Engineer: The target is a barstar domain-containing protein from Capnocytophaga: MSTYIRKNALEFHVDLRNVNNERAFLSKMKETFALPDYFGYTLDGLDDCMQSLDWIEHQHVLAKFYHLDDLREHNEALYGEIRKSLDLYRTYWAGNPDPDKNVQFEY

The starting binder is a nanobody: EVQLVESGGGLVQAGGSLGLSCSASGLSVSSNQMGWYRQAPGKQREFVARIARYGRTKYADTVKGRFTISRDNAKNTVYLQMNSLKPEDTAVYYCSSFVGYSGWYWGQGTLVTVSS

How does it sit?

Analyst: Every structure and binding effect here is computed rather than measured. Numbering is sequential along each chain, and residues are the binder's unless marked as the target's.

CDR3 lays F98, Y101 and W104 along the target's helical K84, L88, T91, Y92 and G95. In CDR1, Q33 hydrogen-bonds to target Y92. Framework Y37 and CDR2's R50 bond to the backbone of target loop residue P97, while R53, Y54 and K58 in CDR2 meet target aspartates.

Engineer: Does R53->K + Y101->R compromise recognition of the target?

Analyst: No, predicted recognition is about the same. Lysine keeps the salt bridge to target D44. Arginine gives up tyrosine's backbone bond and packing, and puts a positive charge near target K84, so the contacts don't explain the tolerance. The start remains the current lead.

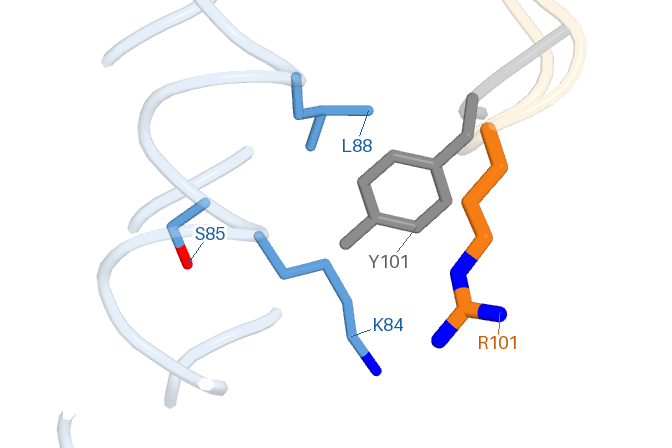
Y101->R beside target K84, S85 and L88, with the old side chain gray, the new orange and target residues blue. Dashes in these pictures mark polar contacts in a single prediction; the text counts only contacts that most of the models share.

Engineer: What is your best estimate for A52->K + Y101->V + W104->I?

Analyst: It weakens binding greatly, by this estimate, and no reliable pose emerges. In CDR2, A52 only grazes target D48, but the two rings cover the target from K84 to P97. Smaller branched side chains may not replace that surface.

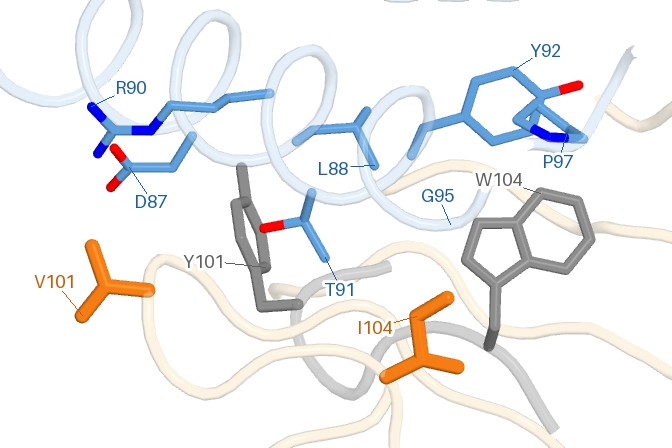
W104->I + Y101->V near target L88, Y92 and P97.

Engineer: Is Q33->F + G100->I an upgrade?

Analyst: No, a large predicted downgrade, with no dependable placement. Phenylalanine cannot make glutamine's hydrogen bond to target Y92, and isoleucine adds bulk where CDR3 skims target L88. Either could be responsible.

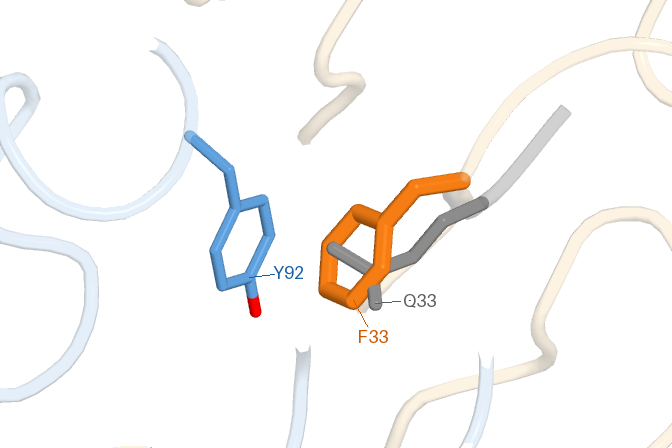
Q33->F beside target Y92.

Engineer: Is Q33->I + Y101->R + W104->H worth synthesizing for tighter binding?

Analyst: No, it is predicted to bind far worse, its pose uncertain. Since R101 is tolerated in the first step, suspicion falls on replacing Q33 and W104, which both hold target Y92.

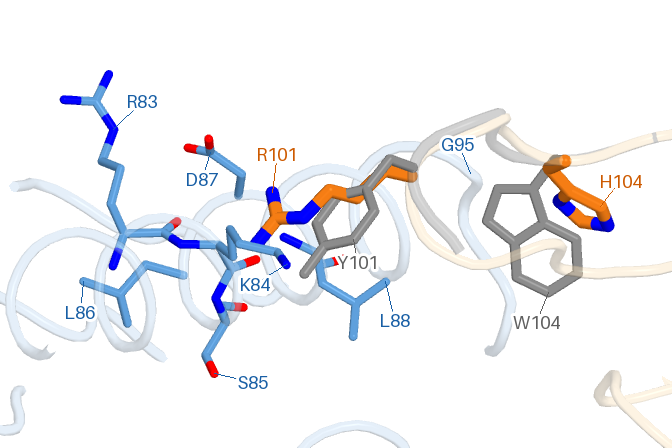
Y101->R + W104->H overlaid on the earlier pose, near target K84, L88 and G95.

Engineer: Relative to the current lead, would R56->W + G100->L raise or lower binding?

Analyst: Lower it sharply, the prediction says, leaving no settled pose. In CDR2, R56 rests against target Y38. Tryptophan may fit poorly there, or leucine may crowd the loop near target L88.

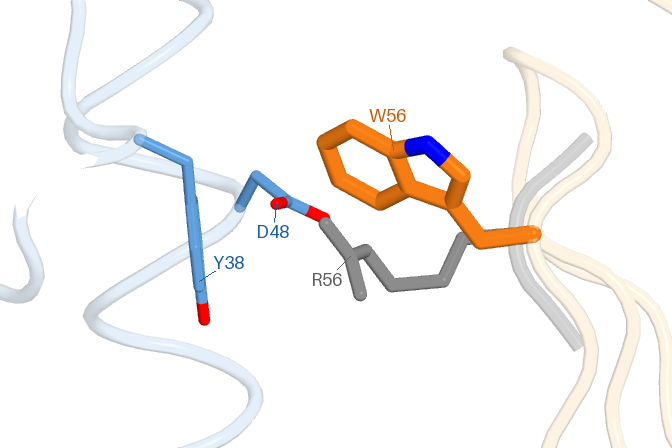
R56->W overlaid on the earlier pose, near target Y38 and D48.

Engineer: What does Y54->P + F98->L do to the strength of the complex?

Analyst: It greatly weakens the modelled complex, and the new contacts are unknown. Proline cannot keep tyrosine's hydrogen bond to target D44, and leucine offers less surface than the ring lying against target L88, T91 and Y92.

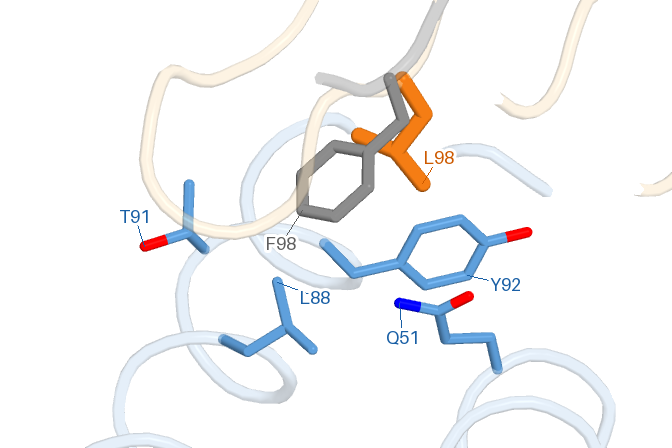
F98->L overlaid on the earlier pose, near target L88, T91 and Y92.

Engineer: Does Q33->E + R50->A + Y101->H compromise recognition?

Analyst: No, predicted recognition improves, and this becomes the current lead. Glutamate still bonds to target Y92. Histidine still lies against target K84 and L88, without tyrosine's backbone bond, and alanine lets go of target P97.

The pose shifts: Y37 moves from target P97 to the backbone of target N96, framework F47 settles onto target P97 and P99, and R53 leaves target D44. Removing the long arginine may let the framework meet those prolines, though no mutation is isolated.

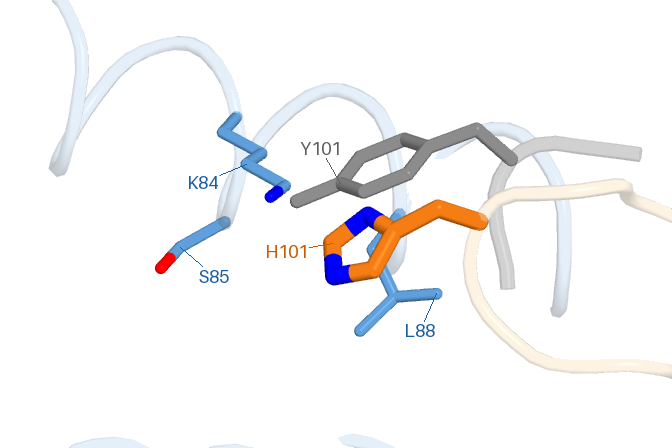
Y101->H beside target K84, S85 and L88.

Engineer: Would you estimate that Y54->W + G103->V strengthens, weakens or preserves binding?

Analyst: Weakens it greatly, as computed, with no trustworthy pose. Y54 now hydrogen-bonds to target D48, a bond tryptophan may not reproduce. Valine may also crowd CDR3 where G103 brushes target T91.

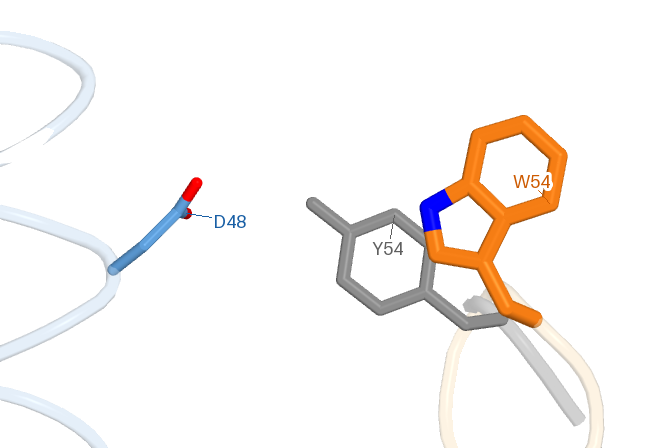
Y54->W overlaid on the earlier pose, near target D48.

Engineer: Is R56->W + Y59->W an upgrade?

Analyst: No, a predicted downgrade. Neutral tryptophan loses R56's salt bridge to target D54 and finds no steady replacement. CDR2 position 59 only grazes target P99 with either ring, and Y54's bond to target D48 disappears. The extra bulk seems to buy nothing.

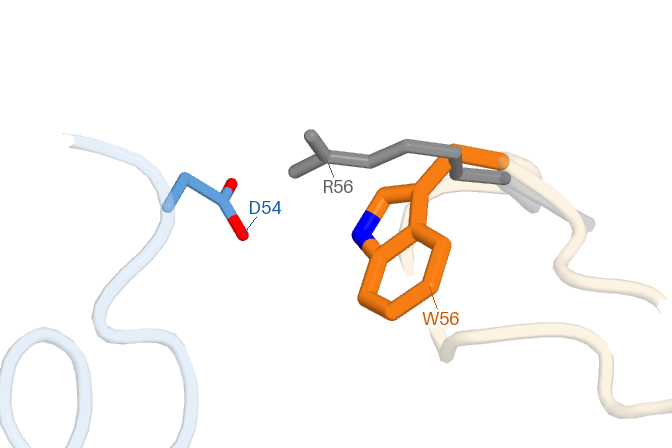
R56->W beside target D54.

Engineer: Is E33->M + R53->F + G100->P worth making?

Analyst: No, expect much weaker binding. Methionine loses the bond and packing at target Y92, phenylalanine trades a salt bridge with target D48 for packing, and Y54 releases that aspartate too. Proline gains contact with target L88, apparently too little compensation.

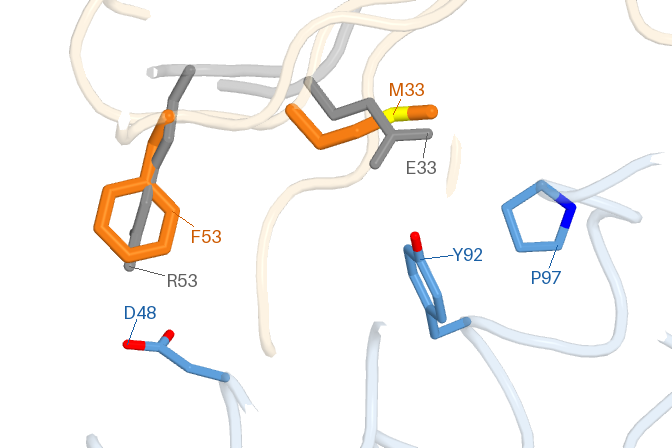
E33->M + R53->F near target D48, Y92 and P97.

Engineer: Would H101->L + W104->L raise or lower binding?

Analyst: Lower it steeply, by prediction, with the pose unresolved. H101 covers target K84 and L88, while W104 bonds to the backbone of target T91 and Y92 and reaches target G95 and P97. Leucine has neither a flat ring nor a side-chain donor, suggesting hydrophobicity alone is insufficient.

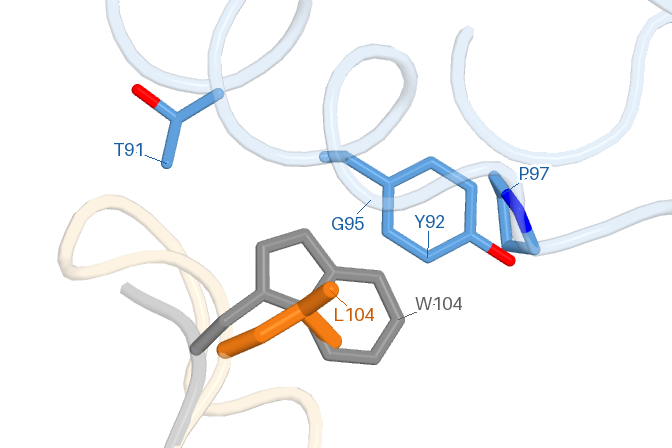
W104->L overlaid on the earlier pose, near target T91, Y92, G95 and P97.

Engineer: What does Y54->P + T57->I do to the complex?

Analyst: It is predicted to strengthen it, and both mutations join the current lead. The contacts don't explain why: proline loses the bond to target D48, and CDR2 position 57 has no lasting contact before or after. Loop shape might matter. This also hints that F98->L is what hurts the earlier Y54->P variant, although the backgrounds differ.

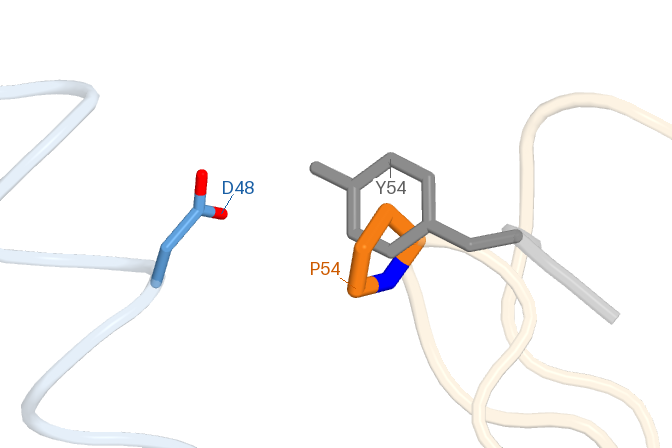
Y54->P beside target D48.

Engineer: Does Y59->H + G100->I compromise recognition?

Analyst: Yes, severely, as modelled. Histidine loses a faint touch on target P99. Isoleucine presses against target L88, but H101 stops doing so, suggesting that bulk at 100 displaces its neighbour.

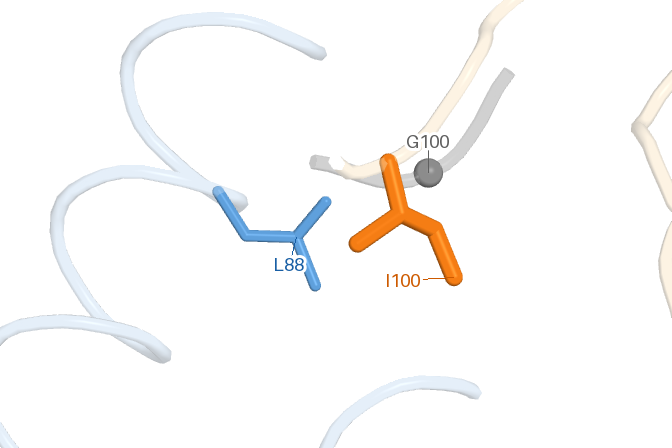
G100->I beside target L88.

Engineer: What is your estimate for Y59->F + F98->R?

Analyst: Much weaker predicted binding, without a credible pose. Position 59 merely loses a hydroxyl at the edge of the interface. The likelier problem is putting a charge into F98's largely nonpolar seat on target L88, T91 and Y92.

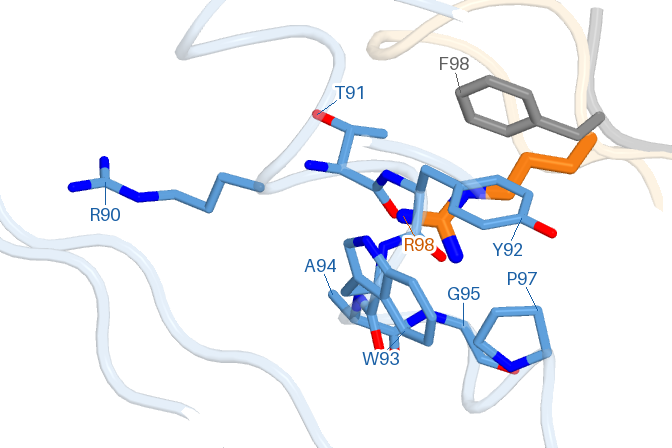
F98->R overlaid on the earlier pose, near target T91, Y92 and G95.

Engineer: Is R56->T + G100->L an upgrade?

Analyst: No, a large computed downgrade. Threonine drops R56's now slight contact with target Q51 and S52. The binder sits differently, with leucine against target D87, so the spot beside target L88 may lack room for it.

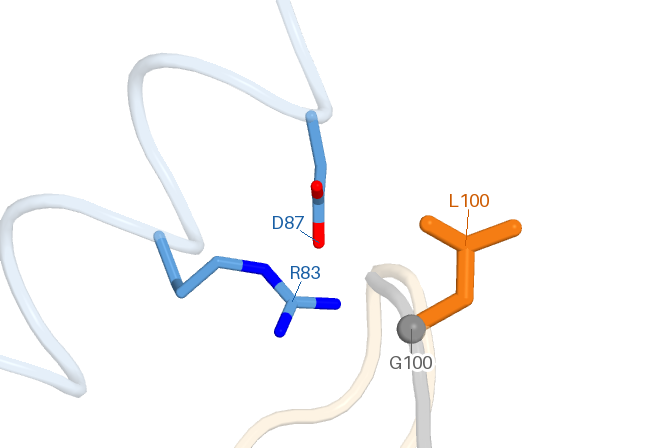
G100->L near target R83 and D87, with the old binder overlaid on the new pose.

Engineer: Is R53->E + Y59->F worth synthesizing?

Analyst: No, it is expected to bind far worse. R53 by now only brushes target D48, and glutamate makes no steady contact. F59 grazes target P99 as tyrosine does, while K58 swaps its bond to the target P97 backbone for a salt bridge with target D98. Repulsion between glutamate and this acidic surface is a plausible cause.

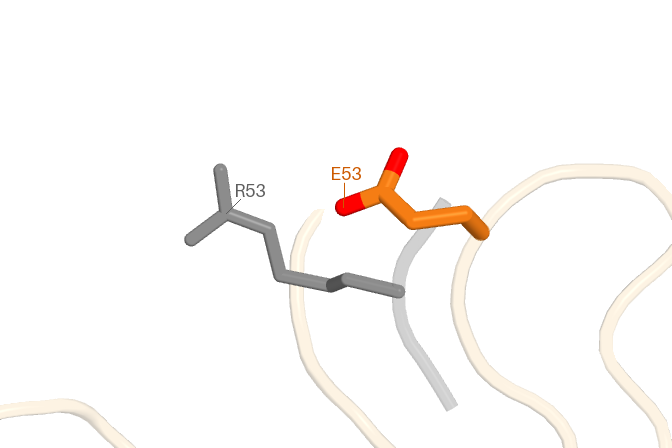
R53->E, with the old binder overlaid on the new pose and no target residue near enough to draw.

Engineer: Would R53->K + K58->L + W104->H raise or lower binding?

Analyst: Lower it greatly, by prediction, with no clear placement. Lysine keeps the charge at 53, but leucine cannot supply K58's bond to target P97, and histidine probably spans less of the target helix than tryptophan.

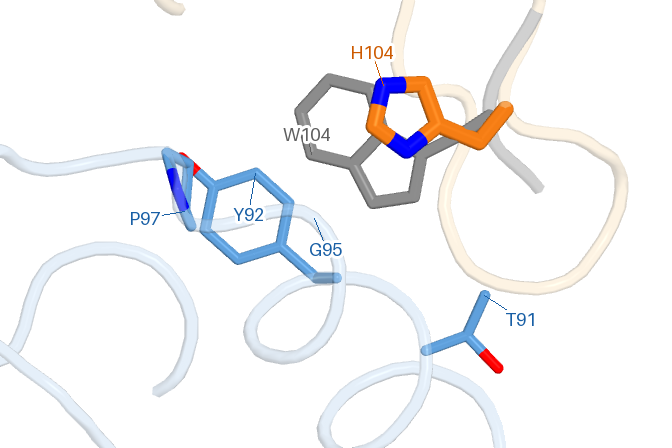
W104->H overlaid on the earlier pose, near target T91, Y92, G95 and P97.

Engineer: What does R56->T + W104->V do to the complex?

Analyst: It weakens the modelled complex drastically, leaving the pose in doubt. R56 makes little contact, so the likelier cost is losing tryptophan's broad packing and its bonds to the target backbone.

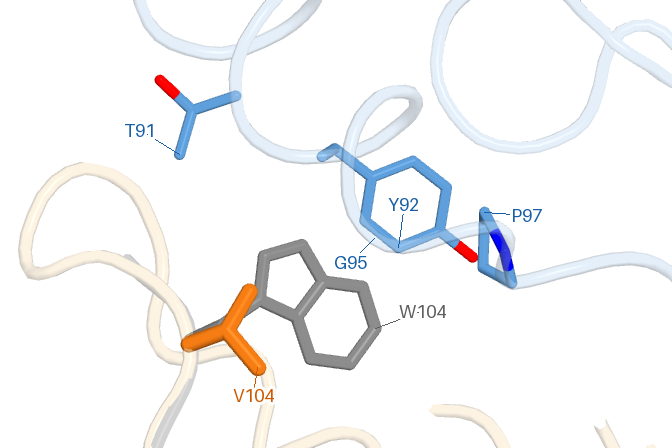
W104->V overlaid on the earlier pose, near target T91, Y92, G95 and P97.

Engineer: Does E33->M + K58->F + H101->E compromise recognition?

Analyst: Yes, predicted recognition falls steeply, and no firm pose remains. Methionine and phenylalanine remove the groups that bond to target Y92 and P97. Glutamate might attract target K84, but sacrifices the ring against target L88. These effects can't be separated.

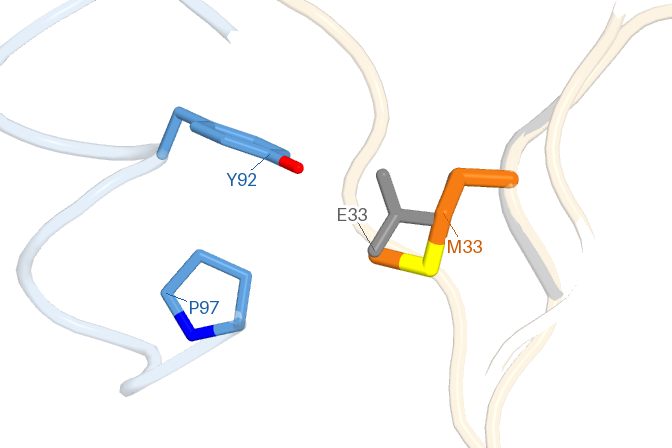
E33->M overlaid on the earlier pose, near target Y92 and P97.

Engineer: Which design is best overall?

Analyst: The one carrying Q33->E + R50->A + Y54->P + T57->I + Y101->H: EVQLVESGGGLVQAGGSLGLSCSASGLSVSSNEMGWYRQAPGKQREFVAAIARPGRIKYADTVKGRFTISRDNAKNTVYLQMNSLKPEDTAVYYCSSFVGHSGWYWGQGTLVTVSS

It is predicted to bind far better than the start, with a confidently modelled interface, although framework D61 sits near the like-charged target D100.

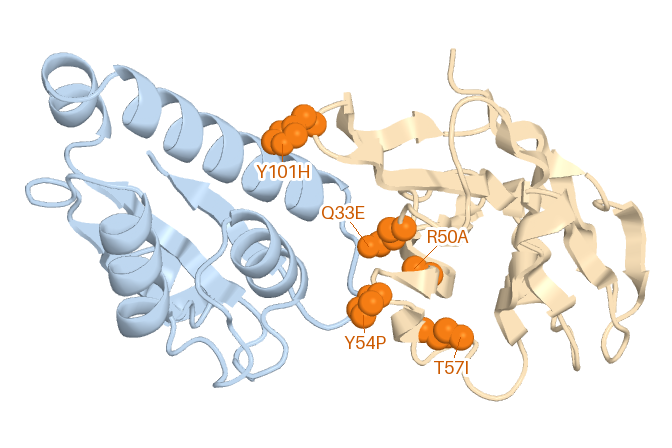
The final complex, target pale blue and binder pale orange, with side chains that differ from the start as orange spheres.

Engineer: What does this target want from a binder?

Analyst: The predictions favor rings along its helix: F98 on target L88, T91 and Y92, W104 combining broad packing with backbone hydrogen bonds, and histidine at the more tolerant position 101. They favor a hydrogen-bonding side chain at 33 for target Y92. The target's loop around P97 suits packing from F47 and backbone bonds from Y37 and K58, with a small residue at 50. Proline at 54 and isoleucine at 57 are favored as a pair, without steady contact.

They disfavor replacing F98 or W104, enlarging G100, nonpolar residues at 33 or 58, and an acid at 53. Because every step combines mutations, each of these preferences is an inference.